A minibinder for a DUF4274 domain-containing protein

How does a small protein hold on to a surface where acidic side chains lie among aromatic rings? Carboxylates are costly to take out of water unless they find polar partners, while rings offer broad faces for nonpolar contact. This site on a DUF4274 domain-containing protein from Flavobacteriales posed both problems. Every structure and binding outcome here was predicted by computer, not measured.

The target sequence: MKEKITDERFEEILNDLIIEYAKTTTPTIWHQMAMEWNWDSSSVFLNWLTDNPLTDKGTALMIYWKSAPRYWKKFKDKKDLISKEKYSLNDFEFTEKIEGNYLKNFYKQNIFEYNPKSDEQGYDWTNDYLDEKIVRDIPKIMFEKVEGKKVDEPKDFIEGFPPELDLLKQGIFEKYEIE

The 66-residue starting binder: DPEFIFRVRRLIRLAKAKLPPEKFQLFLAEFRELAAGYDGDNEKFLRQVSDAVSSFAPRRPGQPRR

Predicted starting complex, target first:
Amino acid sequence: MKEKITDERFEEILNDLIIEYAKTTTPTIWHQMAMEWNWDSSSVFLNWLTDNPLTDKGTALMIYWKSAPRYWKKFKDKKDLISKEKYSLNDFEFTEKIEGNYLKNFYKQNIFEYNPKSDEQGYDWTNDYLDEKIVRDIPKIMFEKVEGKKVDEPKDFIEGFPPELDLLKQGIFEKYEIE
Amino acid sequence: DPEFIFRVRRLIRLAKAKLPPEKFQLFLAEFRELAAGYDGDNEKFLRQVSDAVSSFAPRRPGQPRR
Repeated sequence: MKEKITDERFEEILNDLIIEYAKTTTPTIWHQMAMEWNWDSSSVFLNWLTDNPLTDKGTALMIYWKSAPRYWKKFKDKKDLISKEKYSLNDFEFTEKIEGNYLKNFYKQNIFEYNPKSDEQGYDWTNDYLDEKIVRDIPKIMFEKVEGKKVDEPKDFIEGFPPELDLLKQGIFEKYEIE
Repeated sequence: DPEFIFRVRRLIRLAKAKLPPEKFQLFLAEFRELAAGYDGDNEKFLRQVSDAVSSFAPRRPGQPRR
């Protein structure tokens, strides 16, 4: 008999599972999870990475460029964003936090390569949102390639979930009934 | 399939959280059309719903802009 829970409680359990799993792995696995992460899902895991000083500089730069940083440069500050798109506040703060952390050298480890102008699939993220009129610049350092070891795309992850984590996820769907 | 239902619900919650109320109503209208046309292919349906959220949003994190 399955325990009945709300959507919100189930998401909490799932996010706790993801983070506890990530703690048992390595920065390479974190980078690969982030490479294939589905941004339609909860922001809890990506926030955990950005708040973690052990997150690699290359991983943080990759997350930054995937977060659509030029779009947020349309807004002068948080007050301006709230007046125009208050529903985007959390996403604005996420991108601004990564940028700030990166600028203050919060991410000390630099093992992995990341080039925002040619990612693992050859895509140039720095050309996204060029049609948007900005009122603040992206700092020049964010455009610089981070030198390091190339991290290969994972073969068997499912939307950023390693196979072992995906099995654990299936277990909680078997345990709980979402109402 | 409970995971499929959860993923659909998550996309609807995403749309509600990320879109202005008037855009969310437009999304719901499109969602109803997609649901009426559902042919049993869950991954196709999820992609269609995700694309619908994107069509009403000014940006899409994690994806190249098209």

The binder's first helix set Phe6 in a hydrophobic patch and offered arginines to nearby target acids. Its third helix touched target Asp40, and its C-terminal loop ran across a group of tyrosines and tryptophans. Each mutant was made from the running best, initially this design, and compared with it. All substitutions were in the binder.

The first mutant, Gly62 to Asp with Arg65 to Tyr, ranked lower. In the loop, Gly62 had shared a backbone hydrogen bond with target Lys66, and Arg65 had formed salt bridges with target Asp131 and Glu132. These disappeared, and the tyrosine lay instead by target Asp119 and Trp125. Either substitution could have unsettled the loop.

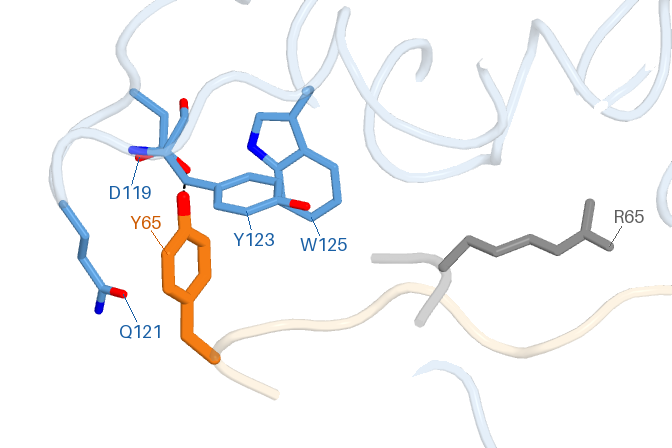
Arg65 to Tyr near target Asp119, Tyr123 and Trp125, with the old binder laid onto the new pose; the old side chain is gray, the new one orange and target residues blue. Here and below, any dashes link polar atoms that lie close in one sampled model; the text goes by what most predictions agree on, which may be fewer bonds.

Arg10 to Glu with Arg59 to Tyr gave a predicted gain and became the running best. In the loop, Tyr59 kept the arginine's contacts with target Tyr71, Trp72 and Tyr129, and traded a salt bridge to target Asp91 for hydrogen bonds to Asp91 and Ser88. A ring with a hydroxyl plausibly suited this mixed pocket. Glu10, in the first helix, still touched target Ser41 but sat near the like charge of target Glu11, making the tyrosine the likelier, though unproven, contributor.

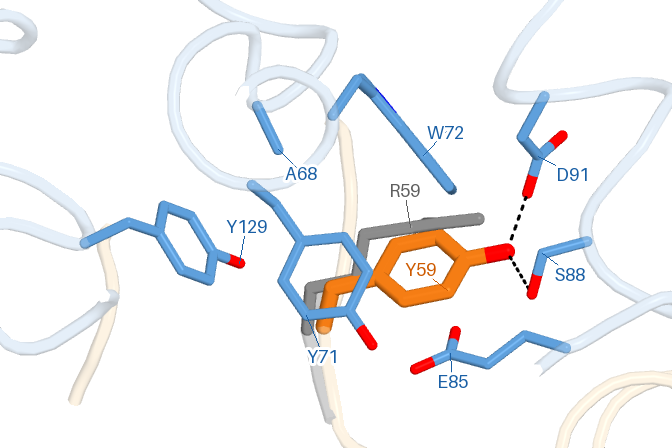
Arg59 to Tyr among target Tyr71, Trp72, Ser88, Asp91 and Tyr129.

Computed binding went down with Ala17 to Phe and Gly62 to Gln. Position 17, on the first helix, only grazed the target before and after. Gln62 lost the backbone bond to target Lys66, and binder Tyr59 lost its bond to target Ser88, suggesting that the trouble lay in the loop.

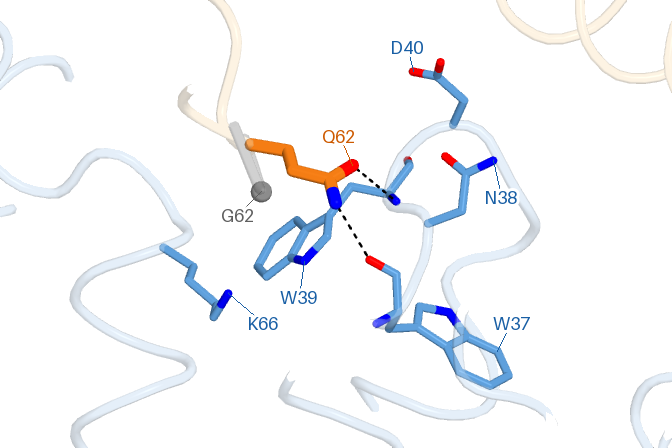
Gly62 to Gln beside target Trp37, Trp39 and Lys66.

Ala17 to Ile with Arg65 to Gln ranked about level. Isoleucine, like alanine, scarcely reached target Tyr87. Gln65 gave up the salt bridges but kept the backbone bond to target Asp128 and added a hydrogen bond to the backbone of target Tyr129. The positive charge appeared dispensable.

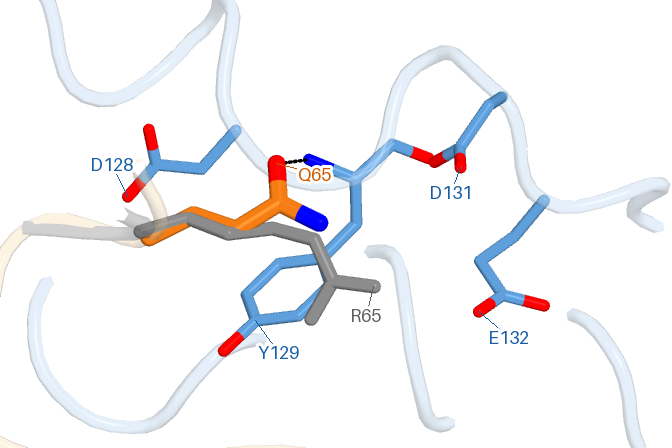
Arg65 to Gln with target Asp128, Tyr129, Asp131 and Glu132.

Pro2 to Val with Pro58 to Ser brought a large predicted loss. Pro2 had brushed target Phe173, and Pro58 had rested against target Tyr71. The mutant could not be placed reliably, so no new contacts explained the result. Proline restricts the backbone, and losing that stiffness may have mattered.

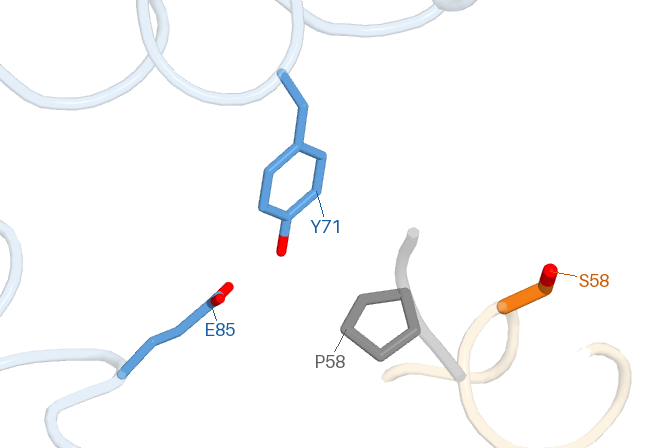
Pro58 to Ser near target Tyr71 and Glu85, with the mutant laid onto the earlier pose.

Ala17 to Met with Arg65 to Tyr left computed binding about unchanged. Met17 stayed at the fringe, while Tyr65 replaced the salt bridges with a hydrogen bond to target Asp131 and kept the backbone bond to target Asp128. Tyrosine's being tolerated here cast suspicion on Asp62 in the first mutant.

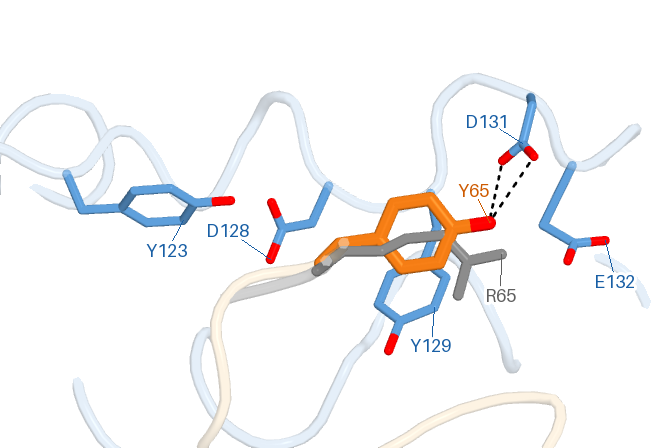
Arg65 to Tyr with target Tyr123, Asp128, Tyr129 and Asp131.

Ala17 to Met with Pro61 to Asn ranked about the same. Met17 again made little contact. In the loop, Asn61 stayed against target Trp39, left Ser67 and hydrogen-bonded to Asp91. That target aspartate lost its salt bridge with binder Lys18, so gains and losses may have cancelled.

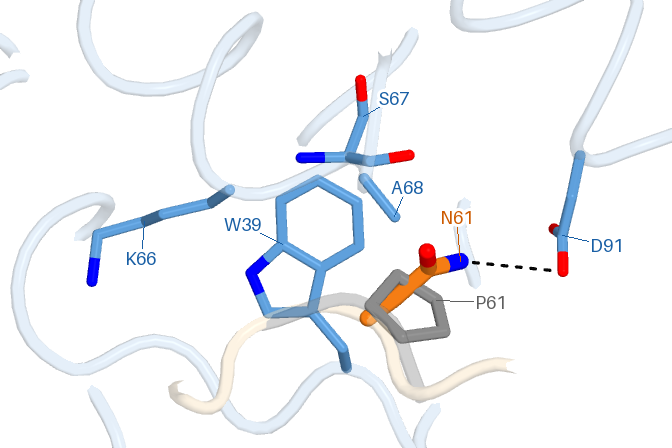
Pro61 to Asn near target Trp39, Ser67 and Asp91.

The mutant with Glu3 to Leu and Arg9 to Tyr was predicted to bind worse. These first-helix positions had formed salt bridges with target Lys169 and Asp7, respectively. The leucine still touched target Phe173, and the tyrosine lay against target Asp7 and Ile178, but such contact apparently could not replace the paired charges.

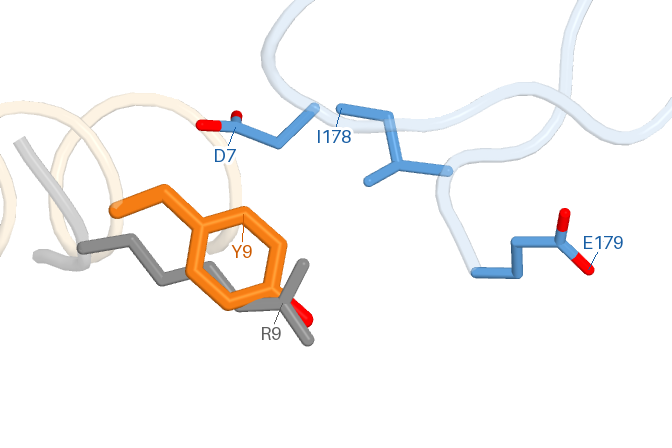
Arg9 to Tyr beside target Asp7, Ile178 and Glu179.

Leu11 to Met with Gly62 to Phe ranked far lower. Methionine preserved the first helix's contact with target Asp40. Phe62 reached target Trp39 and Trp125 but forfeited the backbone bond to Lys66, and binder Tyr59 and Arg65 also lost hydrogen bonds. The loop probably needed glycine's small size or its unusual backbone freedom.

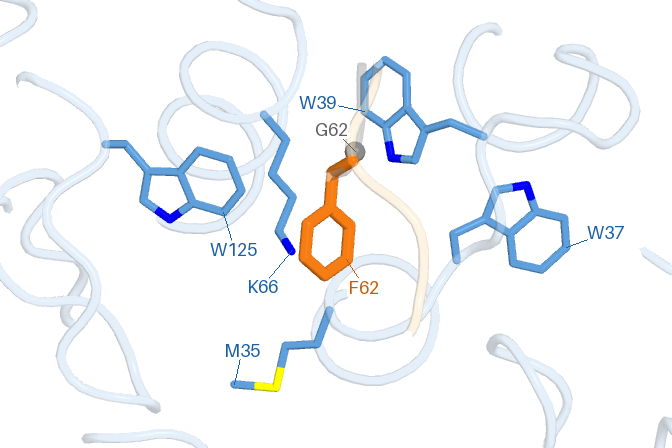
Gly62 to Phe among target Trp39, Lys66 and Trp125.

With Phe6 to Met and Pro58 to Asn, computed binding went down sharply. Phe6 had nestled against target Phe10, Phe173 and Ile178, whereas methionine found no lasting contact. Asn58 still met target Tyr71. Loss of the helix's aromatic anchor seemed the simpler explanation, although a looser loop could have contributed.

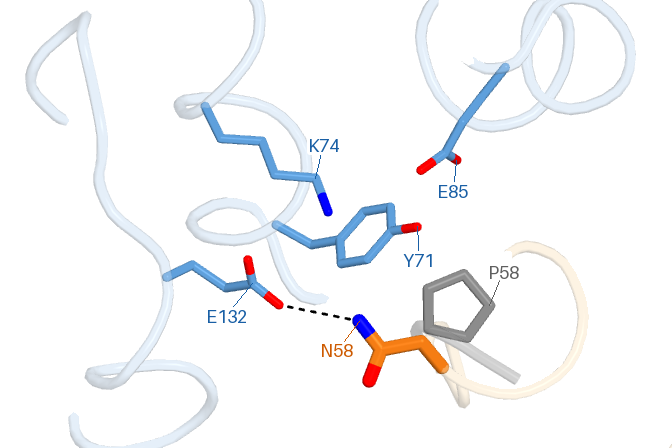
Pro58 to Asn near target Tyr71, Lys74 and Glu85.

Glu10 to Arg with Arg65 to Asn ranked higher. Restoring Arg10 kept the contact with target Ser41 and removed a likely repulsion from target Glu11. Asn65 lost the salt bridges but held the backbone bond to target Asp128. Charge relief was a plausible cause, though neither substitution was tested alone. The new running best differed from the start by Tyr59 and Asn65.

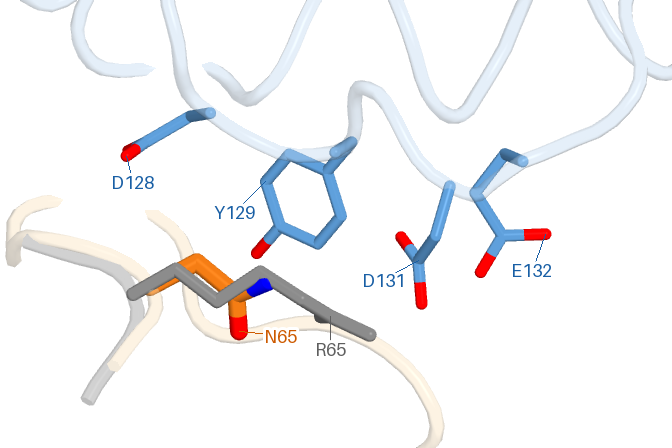
Arg65 to Asn with target Asp128, Tyr129, Asp131 and Glu132.

Ser50 to Arg with Arg60 to Lys made no clear difference to the ranking. On the third helix, Arg50 turned a hydrogen bond with target Asp40 into a salt bridge, without evident benefit. Position 60 bonded to target Tyr129 through its backbone, which lysine could do equally well.

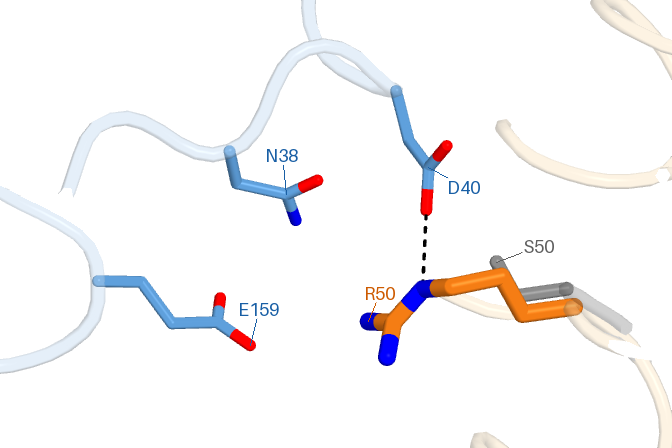
Ser50 to Arg near target Asn38, Asp40 and Glu159.

Gly62 to Met with Pro64 to Tyr produced a predicted loss. Met62 touched target Trp125 but lacked the backbone bond to Lys66. Position 64 left target Tyr123 and Trp125 for Asn38, and binder Asn65 let go of target Asp128. The added bulk seemed to displace the end of the loop.

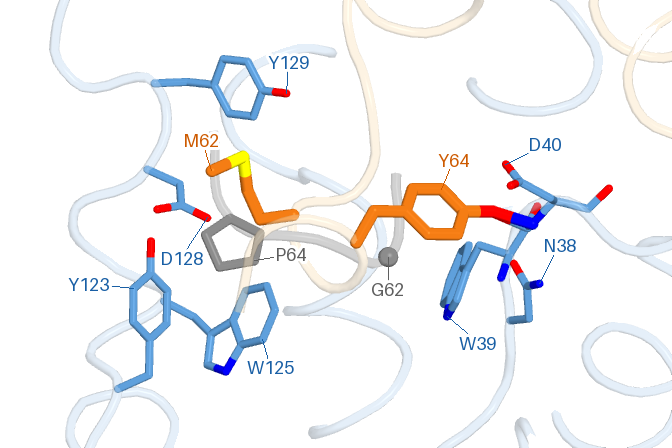
Pro64 to Tyr and Gly62 to Met near target Asn38, Tyr123 and Trp125, with the old binder laid onto the new pose.

Lys18 to Asp with Leu19 to Ala ranked lower. At the end of the first helix, a salt bridge to target Asp91 became a meeting of negative charges. Position 19 only skimmed target Tyr87 in either form, so the charge reversal was the more likely cause.

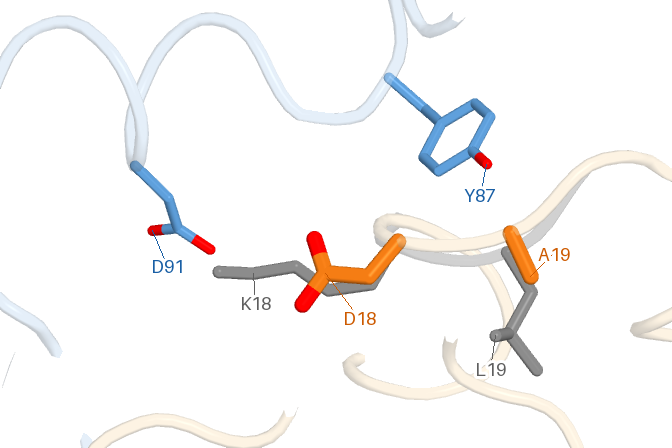
Lys18 to Asp and Leu19 to Ala beside target Tyr87 and Asp91.

The mutant carrying Arg7 to Val and Leu19 to Lys was predicted to bind far worse. Valine could not reproduce the first-helix salt bridge from Arg7 to target Glu159, and Leu19, though marginal at the interface, may have supported the binder's fold. No trustworthy arrangement of the complex emerged, leaving both ideas conjectural.

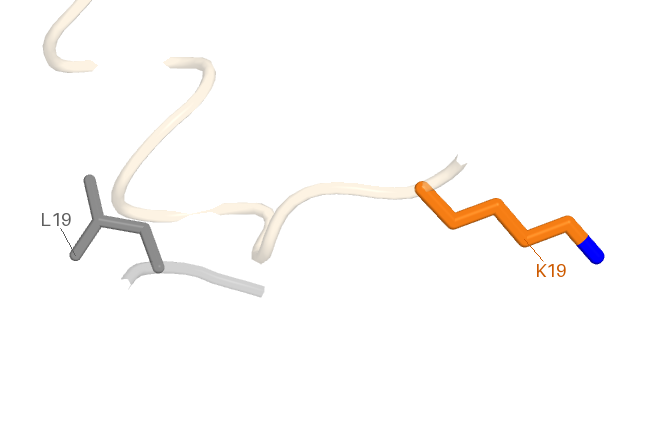
Leu19 to Lys, with the mutant laid onto the earlier pose and no target residue close enough to draw.

Phe6 to Asn with Ser50 to Tyr caused a large predicted loss. Tyr50 kept a hydrogen bond to target Asp40. The small, polar Asn6 lost target Phe10 and Leu14, and the salt bridges of binder Glu3 and Arg7 vanished too. This again suggested that the phenyl ring seated the first helix.

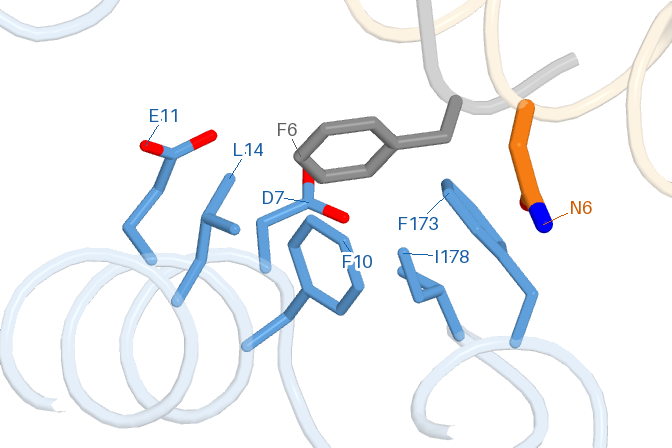
Phe6 to Asn among target Phe10, Leu14, Phe173 and Ile178.

After Leu14 to Arg and Pro58 to His, computed binding held roughly steady. Where leucine had simply touched target Asp40, the first helix's new arginine added a salt bridge to target Glu11 and hydrogen bonds to the target backbone. His58 largely withdrew from target Tyr71, perhaps offsetting those additions.

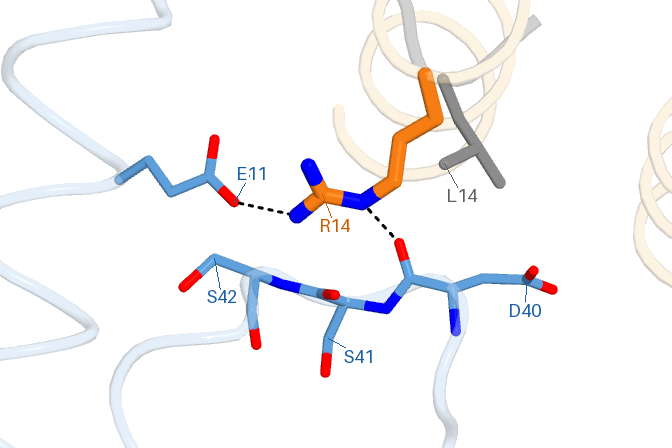
Leu14 to Arg with target Glu11, Asp40, Ser41 and Ser42.

Ser54 to Trp with Pro61 to Phe was predicted to bind better, and both substitutions were kept. On the third helix, Trp54 hydrogen-bonded to target Asp40, where serine had made no stable contact. Pro61 had rested on target Trp39; phenylalanine also reached target Ser67, Ala68, Trp72, Asp91 and Phe94. It appeared to fill an aromatic pocket, although its share of the gain could not be separated from tryptophan's.

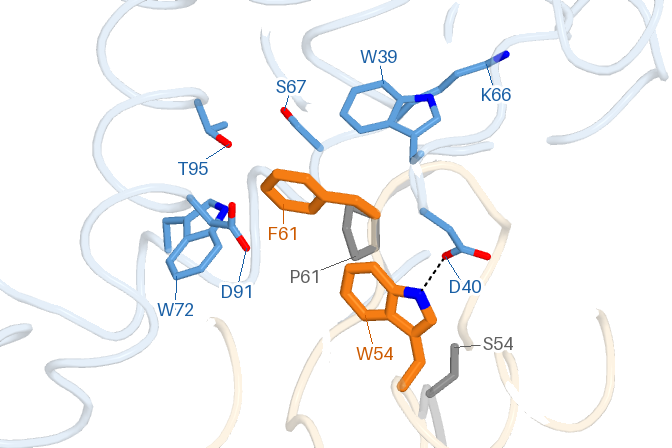
Pro61 to Phe and Ser54 to Trp with target Trp39, Asp40, Ser67, Trp72 and Asp91.

That mutant was the overall best, ranking far higher than the start with a confidently predicted interface. It carried Ser54 to Trp, Arg59 to Tyr, Pro61 to Phe and Arg65 to Asn.

Its sequence: DPEFIFRVRRLIRLAKAKLPPEKFQLFLAEFRELAAGYDGDNEKFLRQVSDAVWSFAPYRFGQPNR

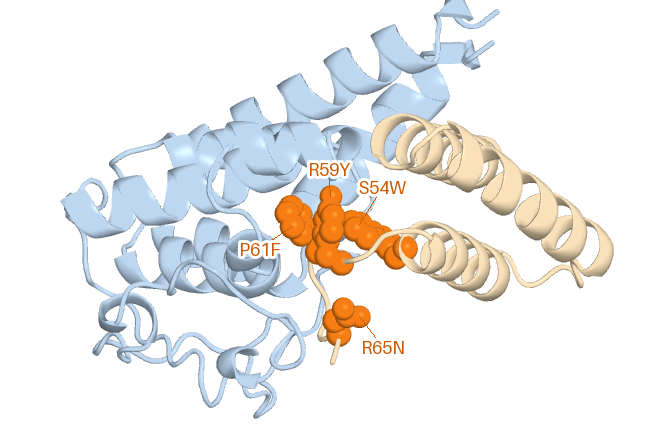
The final complex, with the target pale blue, the binder pale orange and side chains that differ from the start as orange spheres.

What, then, did this target want? On the binder's first helix, the predictions favored Phe6 in the hydrophobic patch, supported by complementary charges: Arg7, Arg9, Arg13 and Lys18 facing target acids, and Glu3 facing target Lys169. In the loop they favored aromatic side chains, Tyr59 with its hydrogen-bonding hydroxyl and Phe61 among the target's rings, followed by Gly62 bonded backbone to backbone with target Lys66. Trp54 offered a hydrogen bond to target Asp40. Binder position 17 was permissive, as was 65 while its backbone held target Asp128.

The predictions disfavored removing the ring at binder position 6, breaking the first helix's salt bridges, placing acids beside target acids, and replacing Gly62, which accompanied a loss every time. Because substitutions came in pairs, these assignments remained inferences, but together they pointed to a binder that matched charges along its helix and filled the aromatic pockets without disturbing its loop backbone.